The target is OBP12 from Apis, with the sequence: MLYNNLTIVIILIMCGVQNLRARSVNIFQDIADCVDRSNMTFHELKKLRDSSEARIKLINEEENFRNYGCFLACIWQQTGVMNGSELSTYNIAGIIEGQYHDDEDLKTFFHKIALTCEDDVHRKFLHVNDECDVALSFKLCMLKAMRNYP

The starting minibinder has the sequence: MSKEAKKIKRKLEKLMEKIEKEKKKEMKPIEKKILENGDPEEQDDLILIGQIALDIFYNYLGLPPEDMN

The predicted pose of the binder on its target:
Amino acid sequence: MLYNNLTIVIILIMCGVQNLRARSVNIFQDIADCVDRSNMTFHELKKLRDSSEARIKLINEEENFRNYGCFLACIWQQTGVMNGSELSTYNIAGIIEGQYHDDEDLKTFFHKIALTCEDDVHRKFLHVNDECDVALSFKLCMLKAMRNYP
Amino acid sequence: MSKEAKKIKRKLEKLMEKIEKEKKKEMKPIEKKILENGDPEEQDDLILIGQIALDIFYNYLGLPPEDMN
């Protein structure tokens, strides 16, 4: 299903979503393309977004979530979190600085867990060019680090 | 749980609560426009895409804080 809908982009701009106004007017199409290319369904994405049970299954790897990894990789390649199959330490650090600029405790926390997870993913996928599994592994590492922060 | 970990967890919960409130506020006019102008069989998908766009805007990599248990 094609979601190249100029009307939706105009609605986002007119409703004052300022960071979306500063981004490409193709953000809706980019997301729709990533859903299609990953073989995720909108039902599965909605479930992961809305259901604690689904997120617990993701964290515990109770099902095959490779398609979700492909979706994340697609999104992260467009936002600069990933370059090909590799995580961008420079861009991830910049995102953390921007997102948490007002809170030094949160900046320190996210820099620490991101660097740890980047290192763990790099070691696990050394010599492997699989963006889907890299993205999924990084997401799971970050979620576990957030849940288990000592 | 260490004192530092309790502080971080509390800060994350407050941040997520603020972000979710802001996303709901921003989604209301978007949902209204989709329902008024969108094809009925595409409306739920377009709403989800809008929600994902806002998630990207806040550049939040994690799931909501209640899963951080």

Every structure and every change in binding described here comes from computation, not measurement.

The first design carries L12I, in the binder's first helix, where leucine rests against target L106, F109 and F110. Predicted affinity is essentially unchanged, and the starting design remains the current lead. Isoleucine keeps L106 and F109 but not F110, suggesting that this nonpolar patch tolerates either shape.

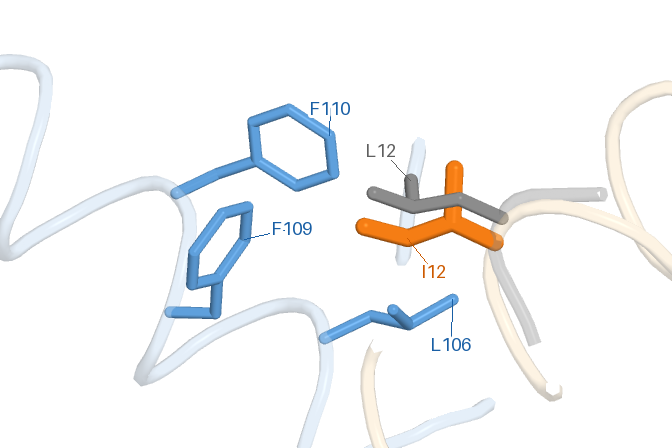
L12I beside target L106, F109 and F110, with the old side chain gray, the new one orange and target residues blue. The close-ups each come from a single predicted structure, whose polar contacts are dashed; the discussion ignores those that don't recur across predictions.

K11N and L12K together replace that leucine and a lysine that forms salt bridges with target D103 and D105. The pair is computed to be strongly unfavorable. No reliable pose emerges. Lost charge pairing and a charge forced against nonpolar residues are both plausible causes, but cannot be separated.

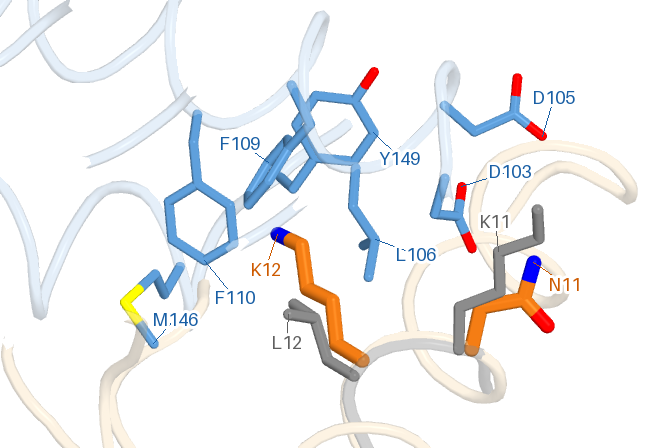
K11N and L12K laid onto the earlier pose, near target D103, D105, L106 and F109.

In the second helix, L48R replaces a leucine lying against target F42 and K46. The substitution is expected to reduce affinity and is dropped. Arginine only grazes target F42 and H43, and the pose shifts, probably because a charged group suits the aromatic ring and neighboring lysine less well than leucine does.

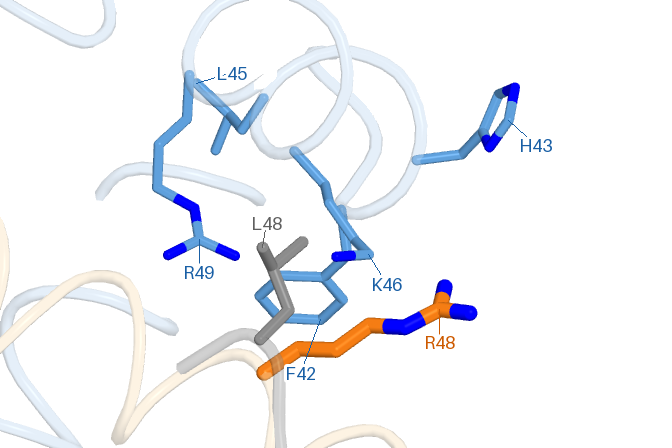
L48R with target F42, H43 and K46.

L12H returns to the leucine that meets target L106, F109 and F110. Superior by the score, this design becomes the current lead. Histidine retains only F110, while binder Y60 gains target T79. A ring that is both aromatic and polar may suit the site, though the contacts alone do not explain the gain.

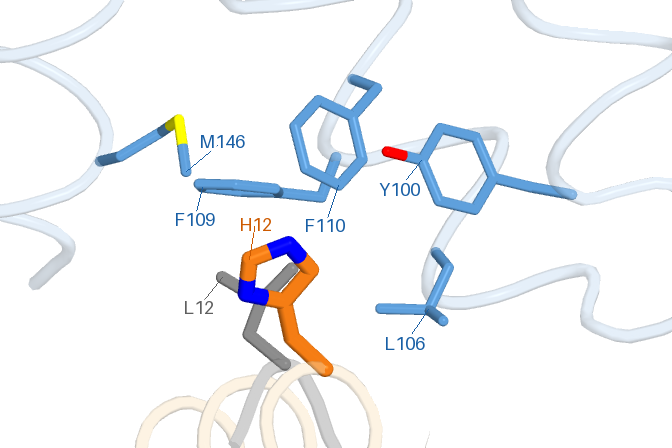
L12H among target Y100, L106, F109 and F110.

E26G and K33I alter two first-helix residues that lack stable target contacts in the current lead. A large loss of affinity is predicted. Neither new residue engages the target, and the binder adopts a different pose. Glycine may destabilize the helix, but its effect is not isolated.

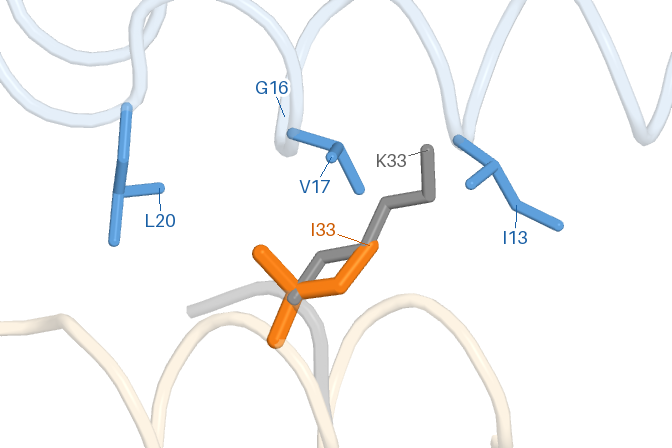
K33I near target I13, V17 and L20, with the old binder laid onto the new pose.

D45L replaces a second-helix aspartate that sits against target F42. The result is far inferior by the score. No dependable pose is found, which suggests that this position needs polarity or negative charge despite its aromatic neighbor.

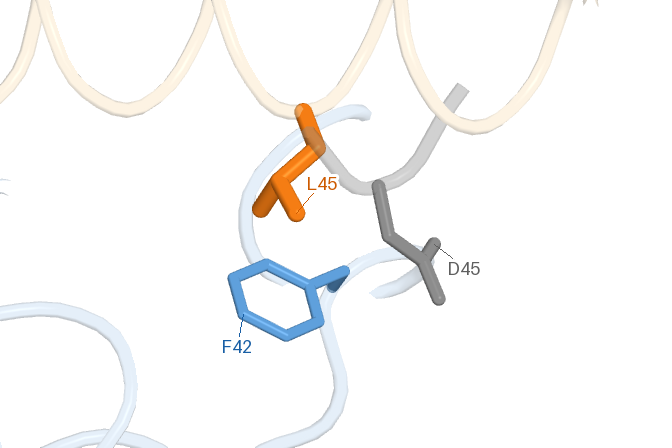
D45L beside target F42.

K33M changes only the unengaged lysine in the first helix. It is computed to be neutral and is not retained. Methionine reaches target L12, but binder G62 loses a backbone hydrogen bond to target K139, perhaps offsetting the new packing.

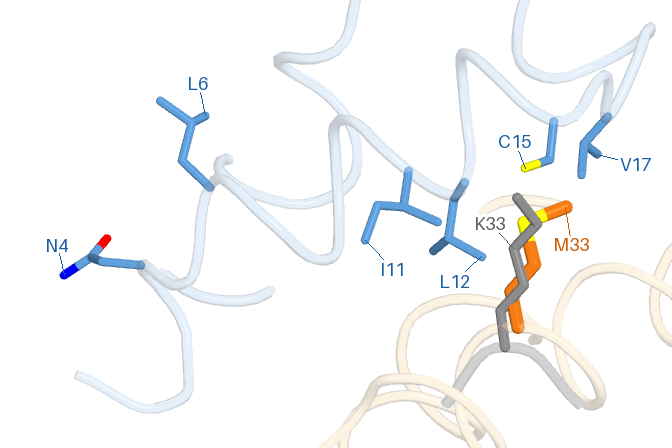
K33M near target I11, L12 and C15.

K33A changes the same lysine, while Y60P replaces a loop tyrosine touching target T79, V81 and I95. Together they are expected to enhance affinity, and both enter the current lead. Alanine meets target I11, and proline keeps I95 while its backbone hydrogen-bonds to target W76. Alanine may steady the helix and proline the loop, but neither can be credited alone.

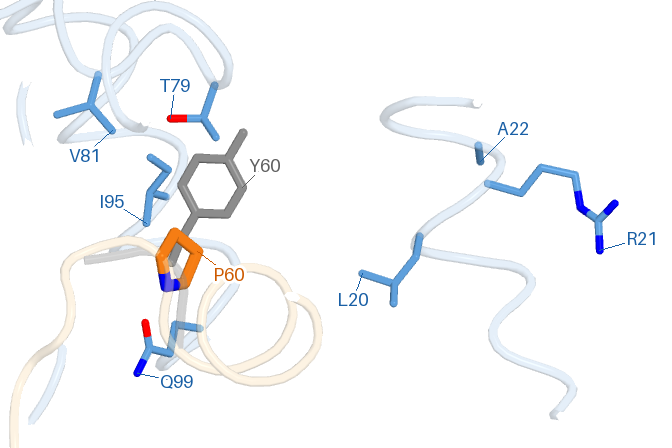
Y60P with target T79, V81 and I95.

F57K replaces a second-helix phenylalanine lying against target N19 and L20. Predicted affinity hardly moves, so the current lead stands. Lysine finds no lasting partner, implying that the ring's contacts contribute little.

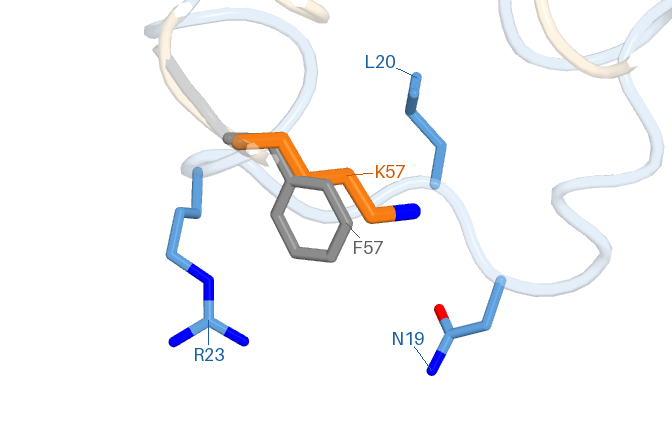
F57K near target N19, L20 and R23.

E42T alters a second-helix glutamate with no persistent target contact. The design is equivalent by the score and is set aside. Threonine touches target L2, while binder I30 and I34 change partners, apparently without net benefit.

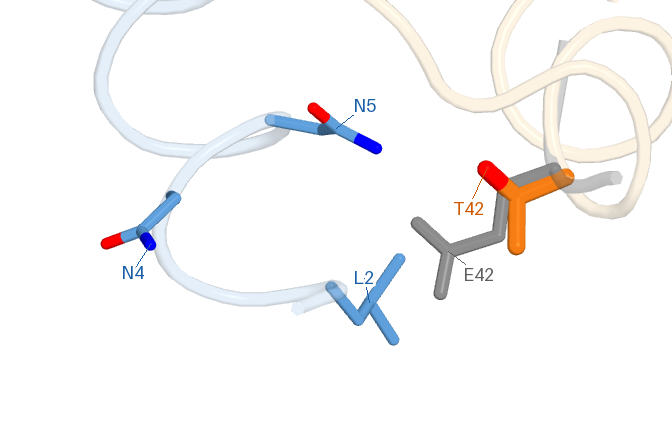
E42T near target L2, N4 and N5.

L15F enlarges a first-helix leucine that meets target Y100, and D39Y replaces an unengaged loop aspartate. Affinity is expected to stay about level, and neither is kept. Phenylalanine spans target Q99 and Y100, while tyrosine merely brushes target N4. The added bulk seems tolerated but unneeded.

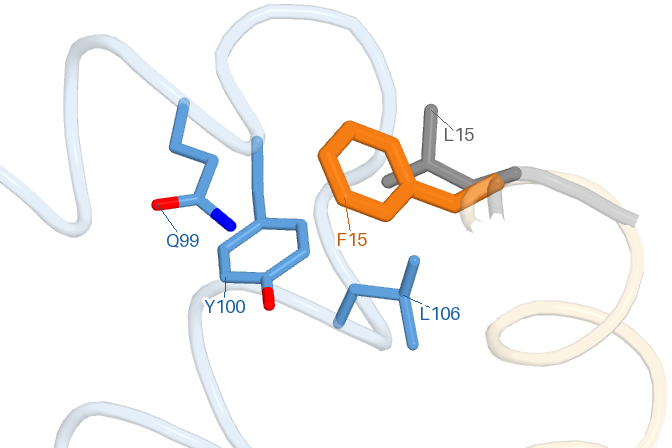
L15F beside target Q99, Y100 and L106.

I30M and G38Q replace a first-helix isoleucine resting on target C15 and a loop glycine skimming target T7. The computed effect is negligible, leaving the current lead in place. Methionine reaches target V17 and F28, and glutamine has no regular partner, so one nonpolar contact probably just stands in for another.

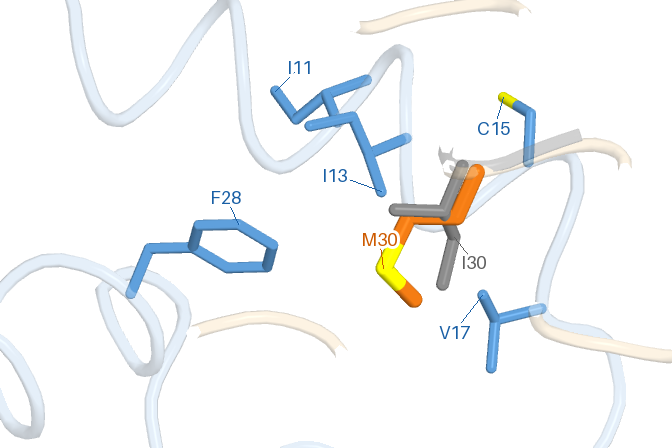
I30M with target C15, V17 and F28.

I34V shortens a first-helix residue touching target I11, while L46Y enlarges a second-helix residue that grazes target F28. By the score, this design ties with the current lead, which is retained. Neither new side chain holds a contact, suggesting that the original contacts are dispensable.

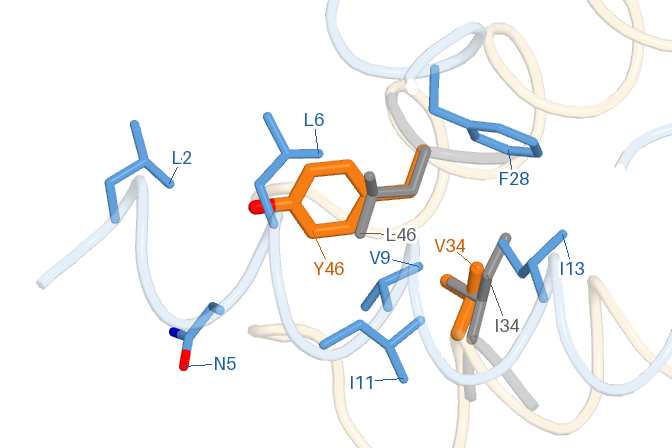
L46Y and I34V near target L2, I11 and F28.

A33I enlarges the alanine that meets target I11. No appreciable change in affinity is predicted, and alanine stays. Isoleucine lies against target L12 and I13 as nearby contacts rearrange. This tolerance hints that E26G contributes to the earlier paired loss, although the backgrounds differ.

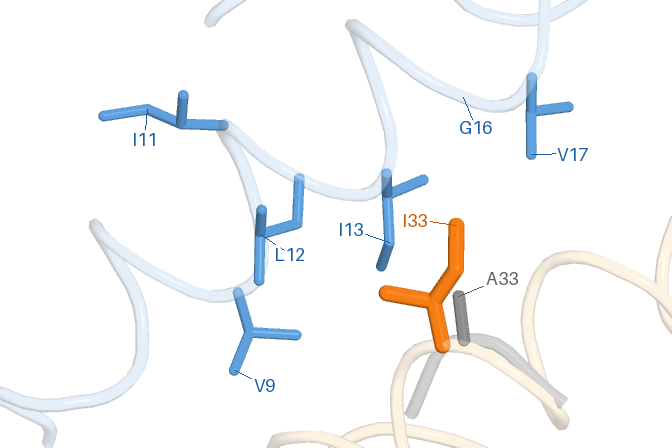
A33I beside target I11, L12 and I13.

In the binder's tail, M68Q replaces a methionine resting on target R55. The substitution is computed to be neutral and is not adopted. Glutamine lies against target R147 instead, as might be expected of a flexible terminus.

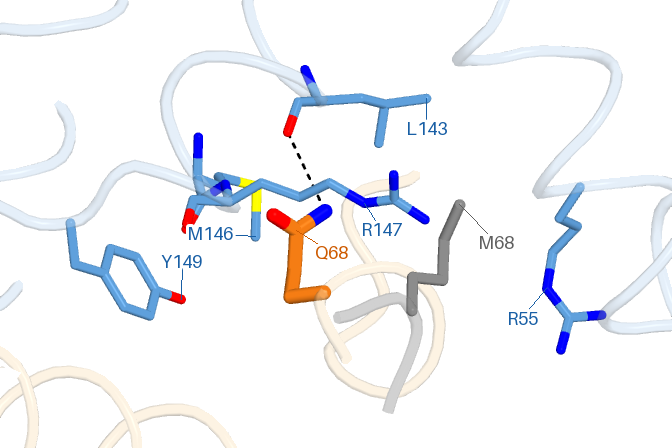
M68Q with target R55 and R147.

D45E lengthens the aspartate beside target F42, and L63P replaces a loop leucine touching target F110, M142 and M146. The pair is comparable to the current lead by the score and goes no further. Glutamate keeps F42, whereas proline only skims target K139, L143 and M146. New contacts from binder Y58 and L61 may compensate.

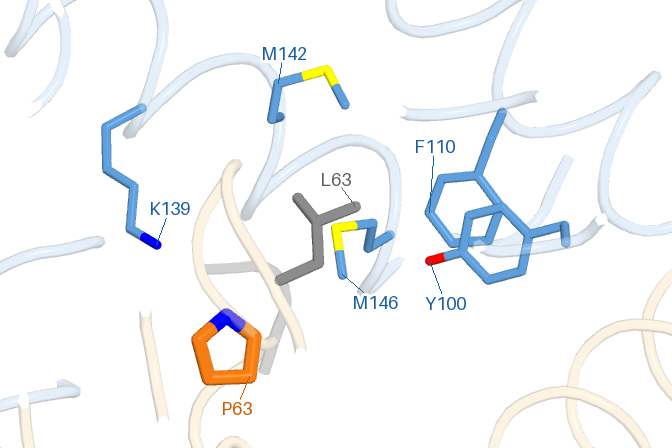
L63P among target F110, K139, M142 and M146.

D45E alone alters the same aspartate against target F42. Predicted affinity is about the same, so aspartate remains. Glutamate touches F42 and hydrogen-bonds to target Y3. Set against leucine, the acceptance of either acid suggests that charge or polarity matters more than length.

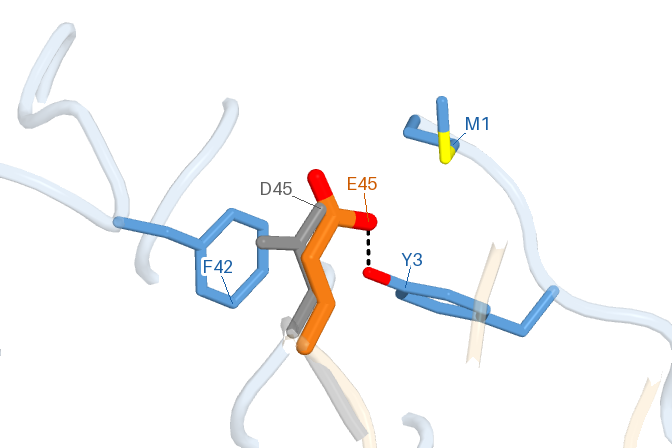
D45E with target Y3 and F42.

P64D replaces a loop proline in slight contact with target L143 and M146. The substitution is computed to be favorable and joins the current lead. Aspartate itself only brushes M146, but binder D67 gains packing against L143 and a backbone hydrogen bond with target R147, while binder M68 reaches target F109. Removing proline's constraint may let the tail settle, outweighing some lost second-helix contacts.

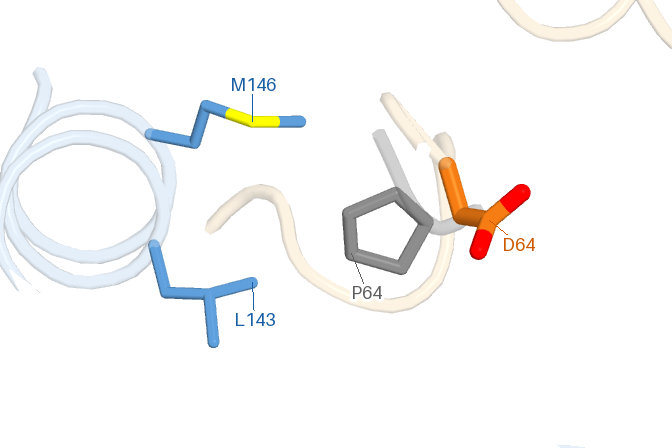
P64D near target L143 and M146.

I52Y enlarges a second-helix residue touching target I31, and P60I replaces the proline that contacts target W76 and I95. The pair is expected to leave affinity much as it is, and the current lead holds. Tyrosine adds target L45, R49 and F71, while isoleucine preserves proline's contacts. Binder H12 loses its packing and hydrogen bond with target Y100, possibly cancelling the additions.

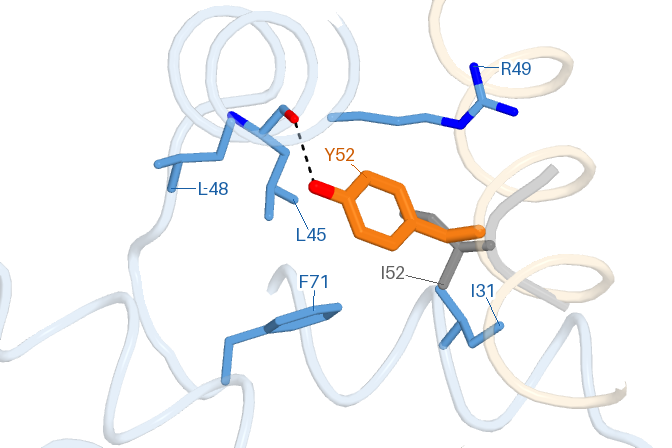
I52Y among target I31, L45, R49 and F71.

The best design, far superior to the start by the score, carries L12H, K33A, Y60P and P64D: MSKEAKKIKRKHEKLMEKIEKEKKKEMKPIEKAILENGDPEEQDDLILIGQIALDIFYNPLGLDPEDMN

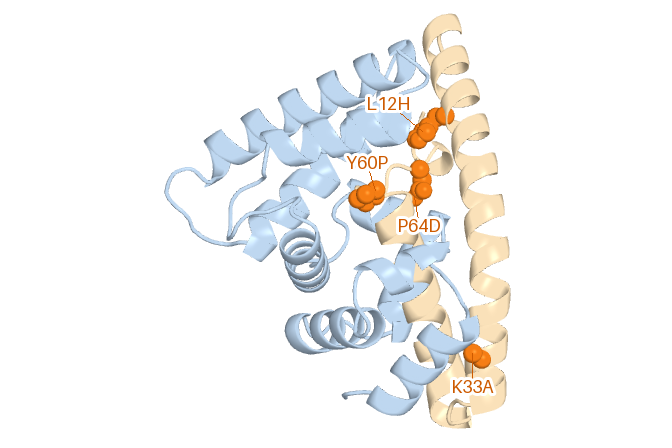
The whole final complex, with the target pale blue, the binder pale orange and side chains that differ from the start as orange spheres.

Against OBP12, the predictions favor a first helix that offers lysines at positions 7 and 11 to the target's acidic D103 and D105 patch, with histidine at 12 against target Y100 and F110. In the second helix, they favor nonpolar side chains at 48, 49 and 56 facing the surface around target I31 and F42, with isoleucine or possibly tyrosine at 52. An acidic residue is preferred at 45, and binder D55 pairs with target R49. Several of these roles rest on modelled contacts alone, since positions 7, 49, 55 and 56 are never varied.

In the binder's loop and tail, the preferred models use backbone hydrogen bonds to target W76, K139 and R147, with aspartate rather than proline at 64. Proline at 60 is favored in combination with alanine at 33. The predictions argue against arginine at 48, leucine at 45, and the pairs K11N with L12K and E26G with K33I, and they show little return from merely rearranging contacts with the target's N-terminal segment.